The starting design is a nanobody that sits against a DUF6314 family protein from Rhodobacterales, gripping it with CDR2, the neighbouring framework and CDR3. Nothing here was measured: the structures and the binding outcomes are all predictions.

Target: MEMSPGAGPRLPQALLDFAGTWKFSRKIHDRLSHQVISVDGTARLEPDAEGLGYSEESVMHLADHAPMHGTRRYLWRHDGAEVAVYFADGAPFHRFALGQATPEAAHWCDPDSYAVTYDFADWPVWRTTWTVTGPRKDYLMETLLARAG

Starting nanobody: EVQLVESGGGLVQPGGSLRLSCAASGRNVSKYAMAWFRQAPGQEREFVAGISADGGSTLYADSVRGRFTNSRDNSKNTLYLQMNSLRAEDTAVYYCAAEKILNDEVYLAIFNPDYWGQGTLVTVSS

Backbone model:
Amino acid sequence: MEMSPGAGPRLPQALLDFAGTWKFSRKIHDRLSHQVISVDGTARLEPDAEGLGYSEESVMHLADHAPMHGTRRYLWRHDGAEVAVYFADGAPFHRFALGQATPEAAHWCDPDSYAVTYDFADWPVWRTTWTVTGPRKDYLMETLLARAG
Amino acid sequence: EVQLVESGGGLVQPGGSLRLSCAASGRNVSKYAMAWFRQAPGQEREFVAGISADGGSTLYADSVRGRFTNSRDNSKNTLYLQMNSLRAEDTAVYYCAAEKILNDEVYLAIFNPDYWGQGTLVTVSS
């Protein structure tokens, strides 16, 4: 029996464990342009009729550019032991397993390959890492998320 | 072969509003991120606003945030830029652009769009 303090689950067990407001930092390492883009922001996962709506607001910093302000939206849905993530128009994006420390997923958008690793080992601090490769794409996107407040 | 045609430019007083449209033809652009750029006389072309193919992700230059709204209607293959609280420094030729990218790549759309429109002039002057 493990003797660690804080004995509750250290991994998300259900979709609703993600609910709430998250501060995040993100780095995009674009190997084609040799630039690193820094993004800071807030993500919200809020209940809707069928699961959680994902939204984020952010500020993007790129060398030699004024800051830019971004938003992103997805739909998160539970499906058995997985979270299914959809684009805002309802098209499928990817799925990842609950109850695992580092679940992985992939998305094929011909001719580009998108691979993601979720890392919940320090839950409720978590990260995502996207690796995107294709004829005109080669970048790594890392996001670190922690509860706001 | 995406063809983009901007419209809606004109003369407007400071504090006024204007709505630009960008009609796409030749190919269904519902799978493209779309963006607005602008170029004032003697300046380099600069990014203004971008929107993902599904409309779920946006990016705005700091100078226009809170005043401009980018939107799209994929059933009409049309991109819109609603410009409110216009200022003299918004005077420029505004260009529509398109690039085939995924949603989370709106951050990268500012570098190398595949298709450009011919531009529409916006003049903000008293």

Numbering is sequential along each chain, with no antibody scheme. Binder G56, T58, Y60 and D62 form backbone hydrogen bonds along the target's P67 to R73 stretch, and binder L59 rests against target M60 and M68. From CDR3, L102 sits among target F87, F93, C109 and Y114, E105 forms a salt bridge with target K137, and Y107, I110 and F111 cover a mostly hydrophobic surface. Every change below is in the binder, and each design is compared with the template, meaning the best design so far.

S57T+I101V+D104G+Y107F leaves predicted binding unchanged. F107 lacks the hydroxyl that bonded to target R26 and E56, and lies against target I37 instead. G104 gives up the aspartate's contact with target M141, while V101 settles closer to target K137. Either these differences matter little or they cancel, and the template stays.

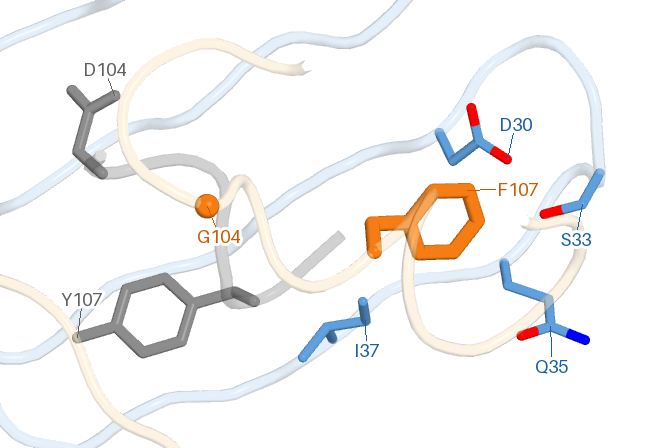
Y107F and D104G near target D30, S33, Q35 and I37, with the old binder overlaid on the new pose, old side chains gray, new ones orange and target residues blue. Here and below, any dashes link polar atoms that lie close in one sampled model; a bond that most other predictions lack is treated as absent in the text.

S57K+T58L+L59G+I110Y is predicted to be very harmful. K57 gains a hydrogen bond to target Y74, and Y110 trades target M68 for I37. But L58 keeps only the backbone pairing with target T71, G59 has no side chain to offer the target methionines, and the pose shifts. No single change can be blamed yet.

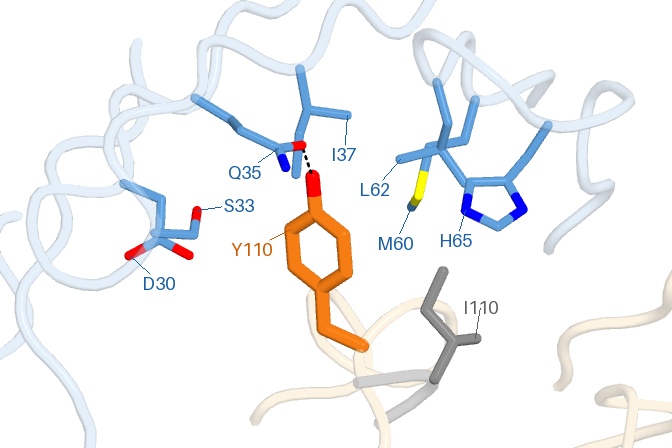
I110Y with target D30, S33, Q35, I37, M60, L62 and H65.

With E99K+I101V+D104N+P113V, predicted binding is improved, and this becomes the template. N104 leaves target M141 to hydrogen-bond with Y74 and lean on F87. Binder E105 moves away from target Y114 and K137 to pair with R72. K99 and V113 make no lasting contact, and V101 only grazes target K137. The neutral amide may suit its aromatic neighbours better than a carboxylate would, though the credit belongs to the whole set.

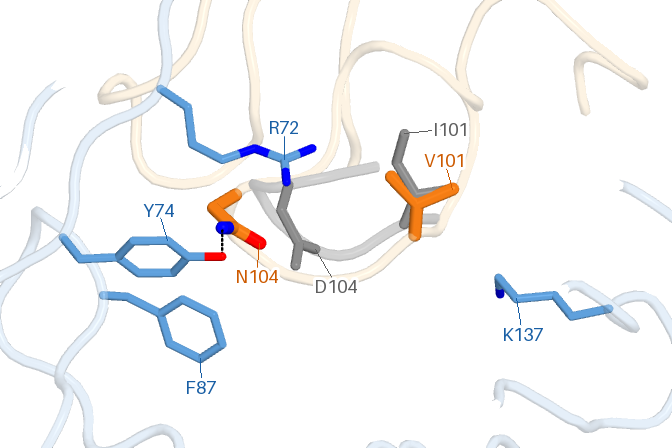
D104N and I101V with target R72, Y74, F87 and K137, the old binder overlaid on the new pose.

N103S is predicted to be harmless but brings no gain, so it is left out. Serine meets target F87 just as asparagine does, suggesting that either small polar residue serves.

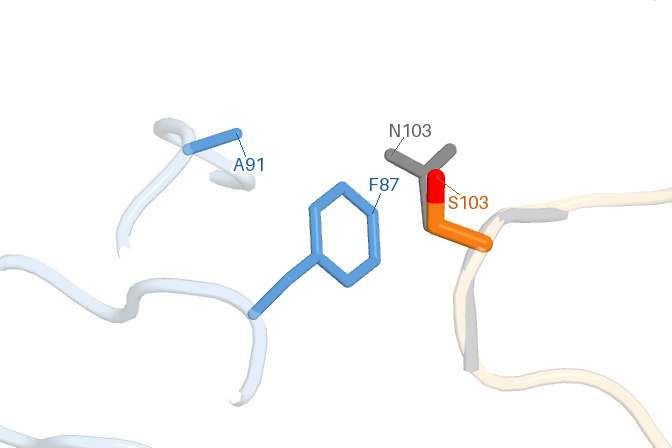
N103S with target F87 and A91.

T58S+E105Y+F111D sharply reduces predicted binding. S58 retains only the backbone pairing with target T71. Y105 exchanges the salt bridge to target R72 for contact with I28 and M60. D111 abandons target Q35, I37 and L62, plausibly because a charged group is a poor match for that largely greasy patch. The pose also shifts, pulling binder L102 off target F87 and F93.

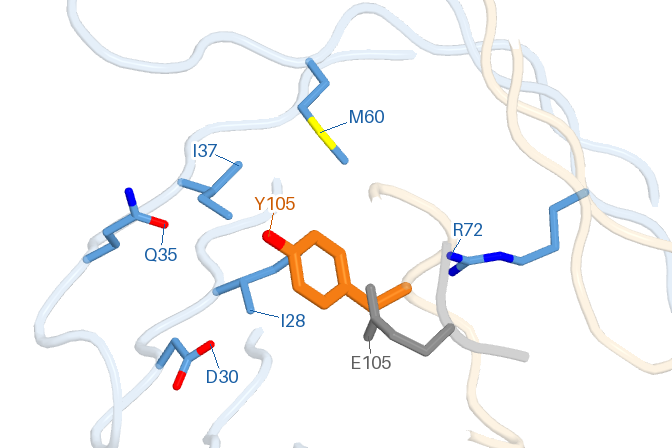
E105Y with target I28, D30, Q35, I37, M60 and R72, the old binder overlaid on the new pose.

S57L alone is predicted to be harmful. Leucine still lies against target R72, but binder T58 loses a hydrogen bond to target T71 and binder N104 lets go of target Y74. A bulky hydrophobic group may sit awkwardly beside the arginine and disturb its neighbours.

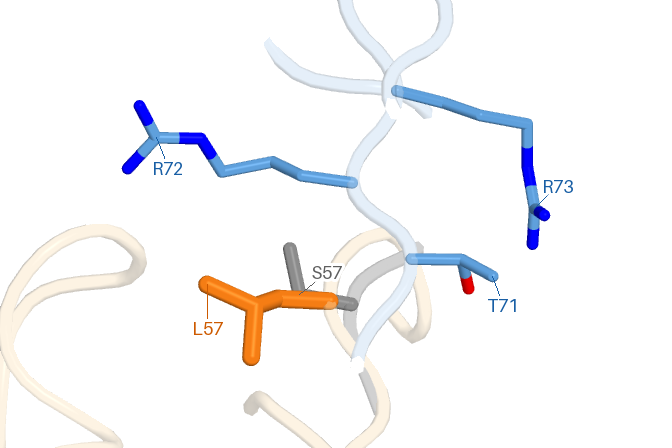
S57L with target T71, R72 and R73.

For Y107F on its own, predicted binding is unchanged, and the template keeps tyrosine. The hydrogen bonds to target R26, E56 and S58 disappear, while the ring stays against target I28 and M60 and adds Y139. The hydroxyl seems dispensable, perhaps because burying a polar group costs about as much as its bonds repay.

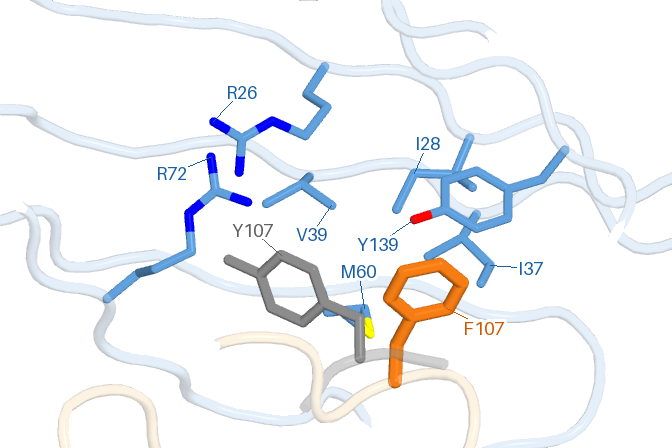
Y107F with target R26, I28, I37, V39, M60, R72 and Y139.

L59G, this time alone, is predicted to be very harmful. Leucine nestles against target M60 and M68, whereas glycine merely brushes H69 and G70. The backbone bond from binder G56 to target R73 goes too. Lost hydrophobic burial and a floppier strand are the likely causes, and this change could account for much of the earlier drop in the design that included it.

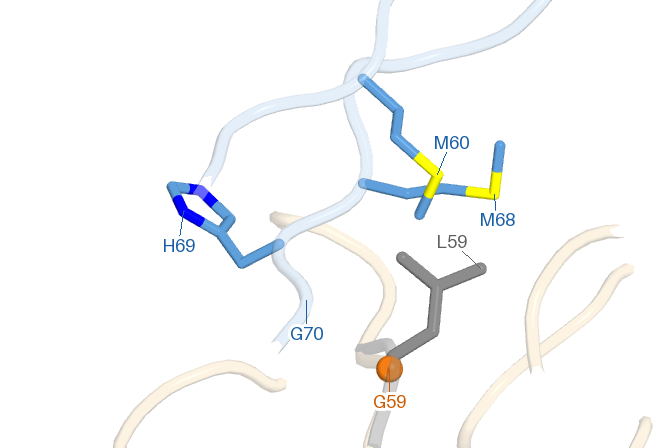
L59G with target M60, M68, H69 and G70.

V101L is predicted to be helpful and joins the template. Its own contacts don't explain why, since both residues only skim target K137. Next door, binder K100 gains a hydrogen bond to the backbone of target D110, so leucine may act through the shape of the loop. Binder G56 loses its bond to target R73.

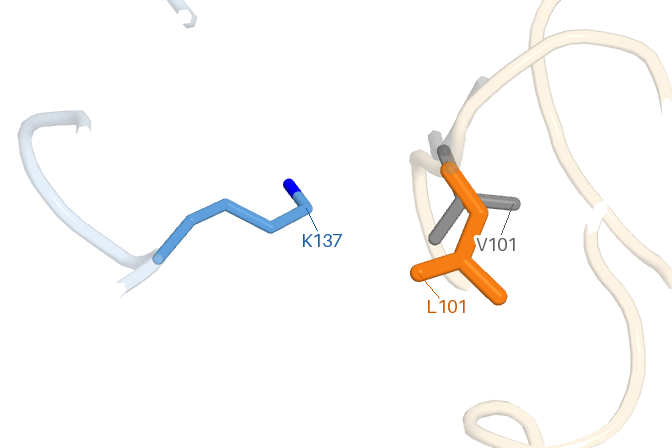
V101L with target K137.

Predicted binding is greatly reduced by D54E+G56R+L59W. E54 drifts from target D89, easing a like-charge approach, and R56 reaches target A88. W59 lies over target H69 and G70 instead of the methionines, and binder N104 loses target Y74 and F87. Tryptophan may be too large for leucine's place, though it is not tested alone.

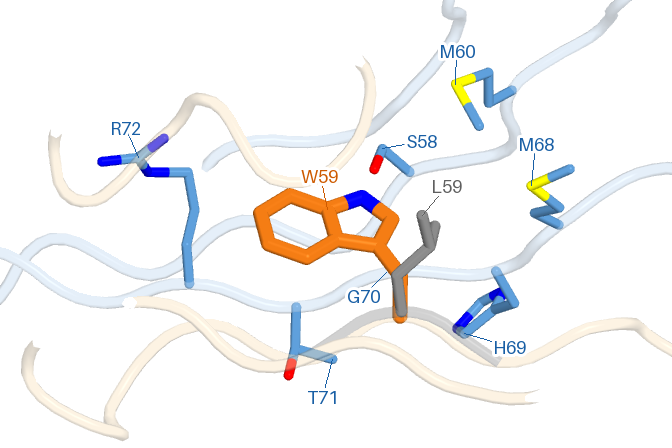
L59W with target S58, M60, M68, H69, G70, T71 and R72.

M34L+S57T+N104G is also predicted to be strongly harmful. Position 34 has no steady contact before or after, and T57 stays against target R72. G104 loses the hydrogen bond to target Y74 and the contact with F87. That is a plausible cost, but glycine was tolerated here in the first design, so it may depend on the surrounding loop. An effect of M34L within the nanobody fold is also possible.

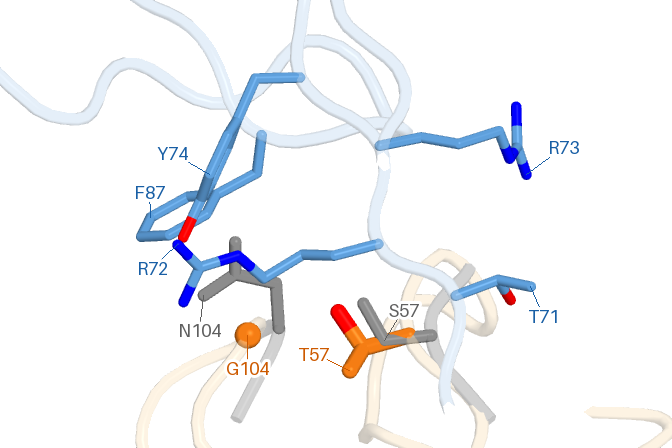
N104G and S57T with target T71, R72, R73, Y74 and F87.

K100R+L101V+Y107F+I110L reduces predicted binding. R100 lacks the lysine's hydrogen bonds to target D110 and K137, and L110 keeps target M68 but loses M60. F107 stays on the hydrophobic surface. Since Y107F was neutral alone and L101V undoes a predicted gain, the other three changes are the likelier culprits.

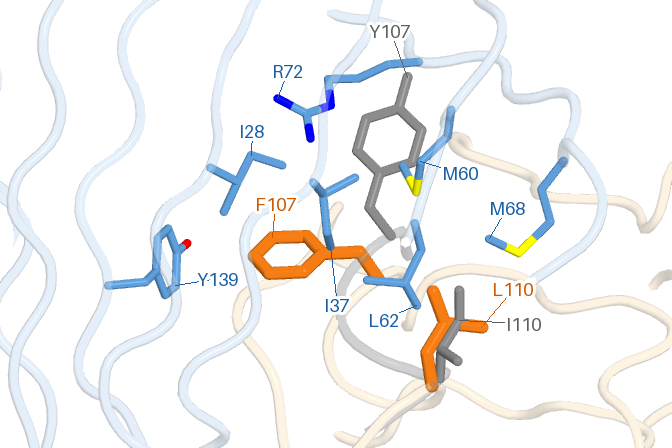
Y107F and I110L with target I28, I37, M60, L62, M68, R72 and Y139.

L101P+L102A+N103F+Y107V is predicted to be harmful. P101 gains contact with target C109, D112 and K137, and F103 moves from target F87 to Y114. However, A102 no longer reaches target F87, F93 or Y114, and V107 meets I37 and M60 but misses I28. The new contacts apparently fail to make up for the shorter side chains.

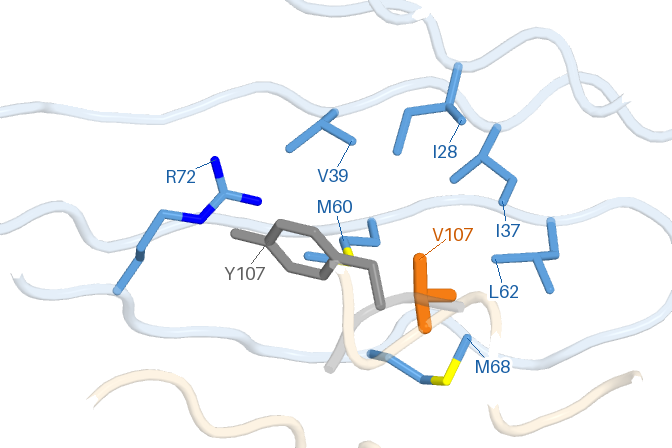
Y107V with target I28, I37, V39, M60, L62, M68 and R72.

S57T+Y107H+A109L improves predicted binding and becomes the template. H107 gives up the tyrosine's hydrogen bonds but keeps a ring against target I28 and M60, adding I37. T57 touches the target only lightly, and L109 has no steady contact. Elsewhere, binder G56 regains its bond to target R73 and binder L102 reaches the target's own H107, while binder K100 loses its hydrogen bonds. The gain may come from better overall seating, but no change is isolated.

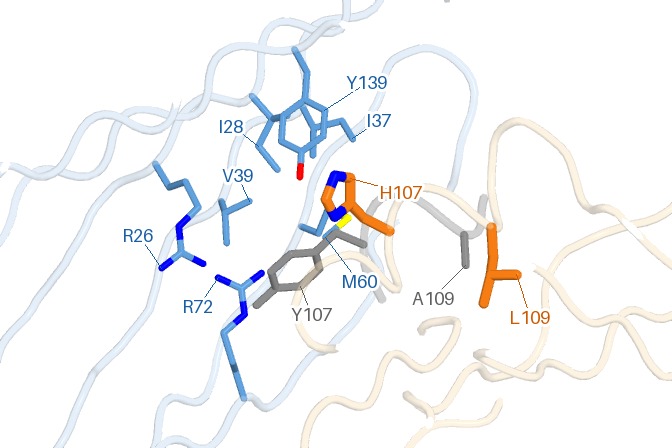
Y107H and A109L with target R26, I28, I37, V39, M60, R72 and Y139.

With D54T+L59F+L102Q+N103L, predicted binding falls steeply. T54 removes the like charge near target D89 but loses the hydrogen bond to the A88 backbone. F59 fails to take leucine's place on the methionines, and L103 loses target F87. Q102 keeps only target C109, probably because a polar amide is a poor fit for the aromatic pocket.

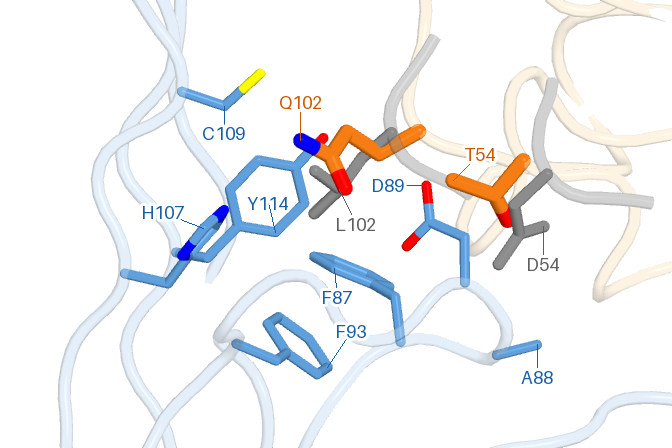
L102Q and D54T with target F87, A88, D89, F93, H107, C109 and Y114.

The best design overall is therefore the template carrying S57T+E99K+I101L+D104N+Y107H+A109L+P113V relative to the start. Its predicted binding is greatly improved, and its interface is modelled with confidence.

Final nanobody: EVQLVESGGGLVQPGGSLRLSCAASGRNVSKYAMAWFRQAPGQEREFVAGISADGGTTLYADSVRGRFTNSRDNSKNTLYLQMNSLRAEDTAVYYCAAKKLLNNEVHLLIFNVDYWGQGTLVTVSS

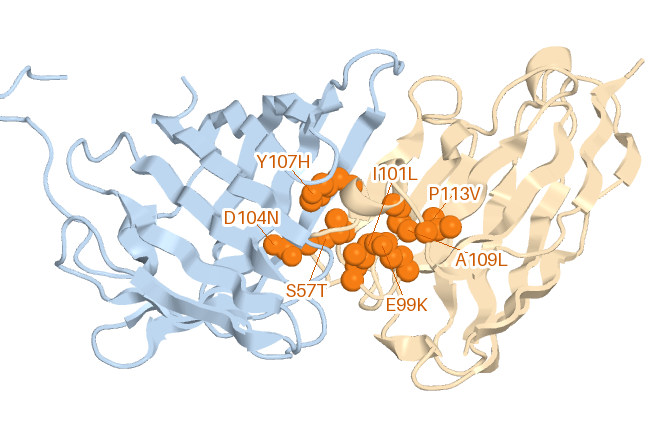
The whole final complex, with the target pale blue, the binder pale orange and side chains that differ from the start as orange spheres.

For this target, the predictions favor a binder that pairs its backbone along target P67 to R73, with a small residue at 57, threonine at 58 and, most clearly, leucine at 59 against target M60 and M68. In CDR3 they favor leucine at 101, another at 102 for the aromatic pocket, and a ring at 107 over target I28 and M60, with no need for a hydroxyl. On weaker evidence from grouped changes, they favor asparagine at 104, glutamate at 105 near target K137 or R72, and hydrophobic I110 and F111 over target M68, I37 and L62. Avoid leucine at 57 and glycine at 59, and be wary of aromatics at 59, small or polar residues at 102, and a charge at 111.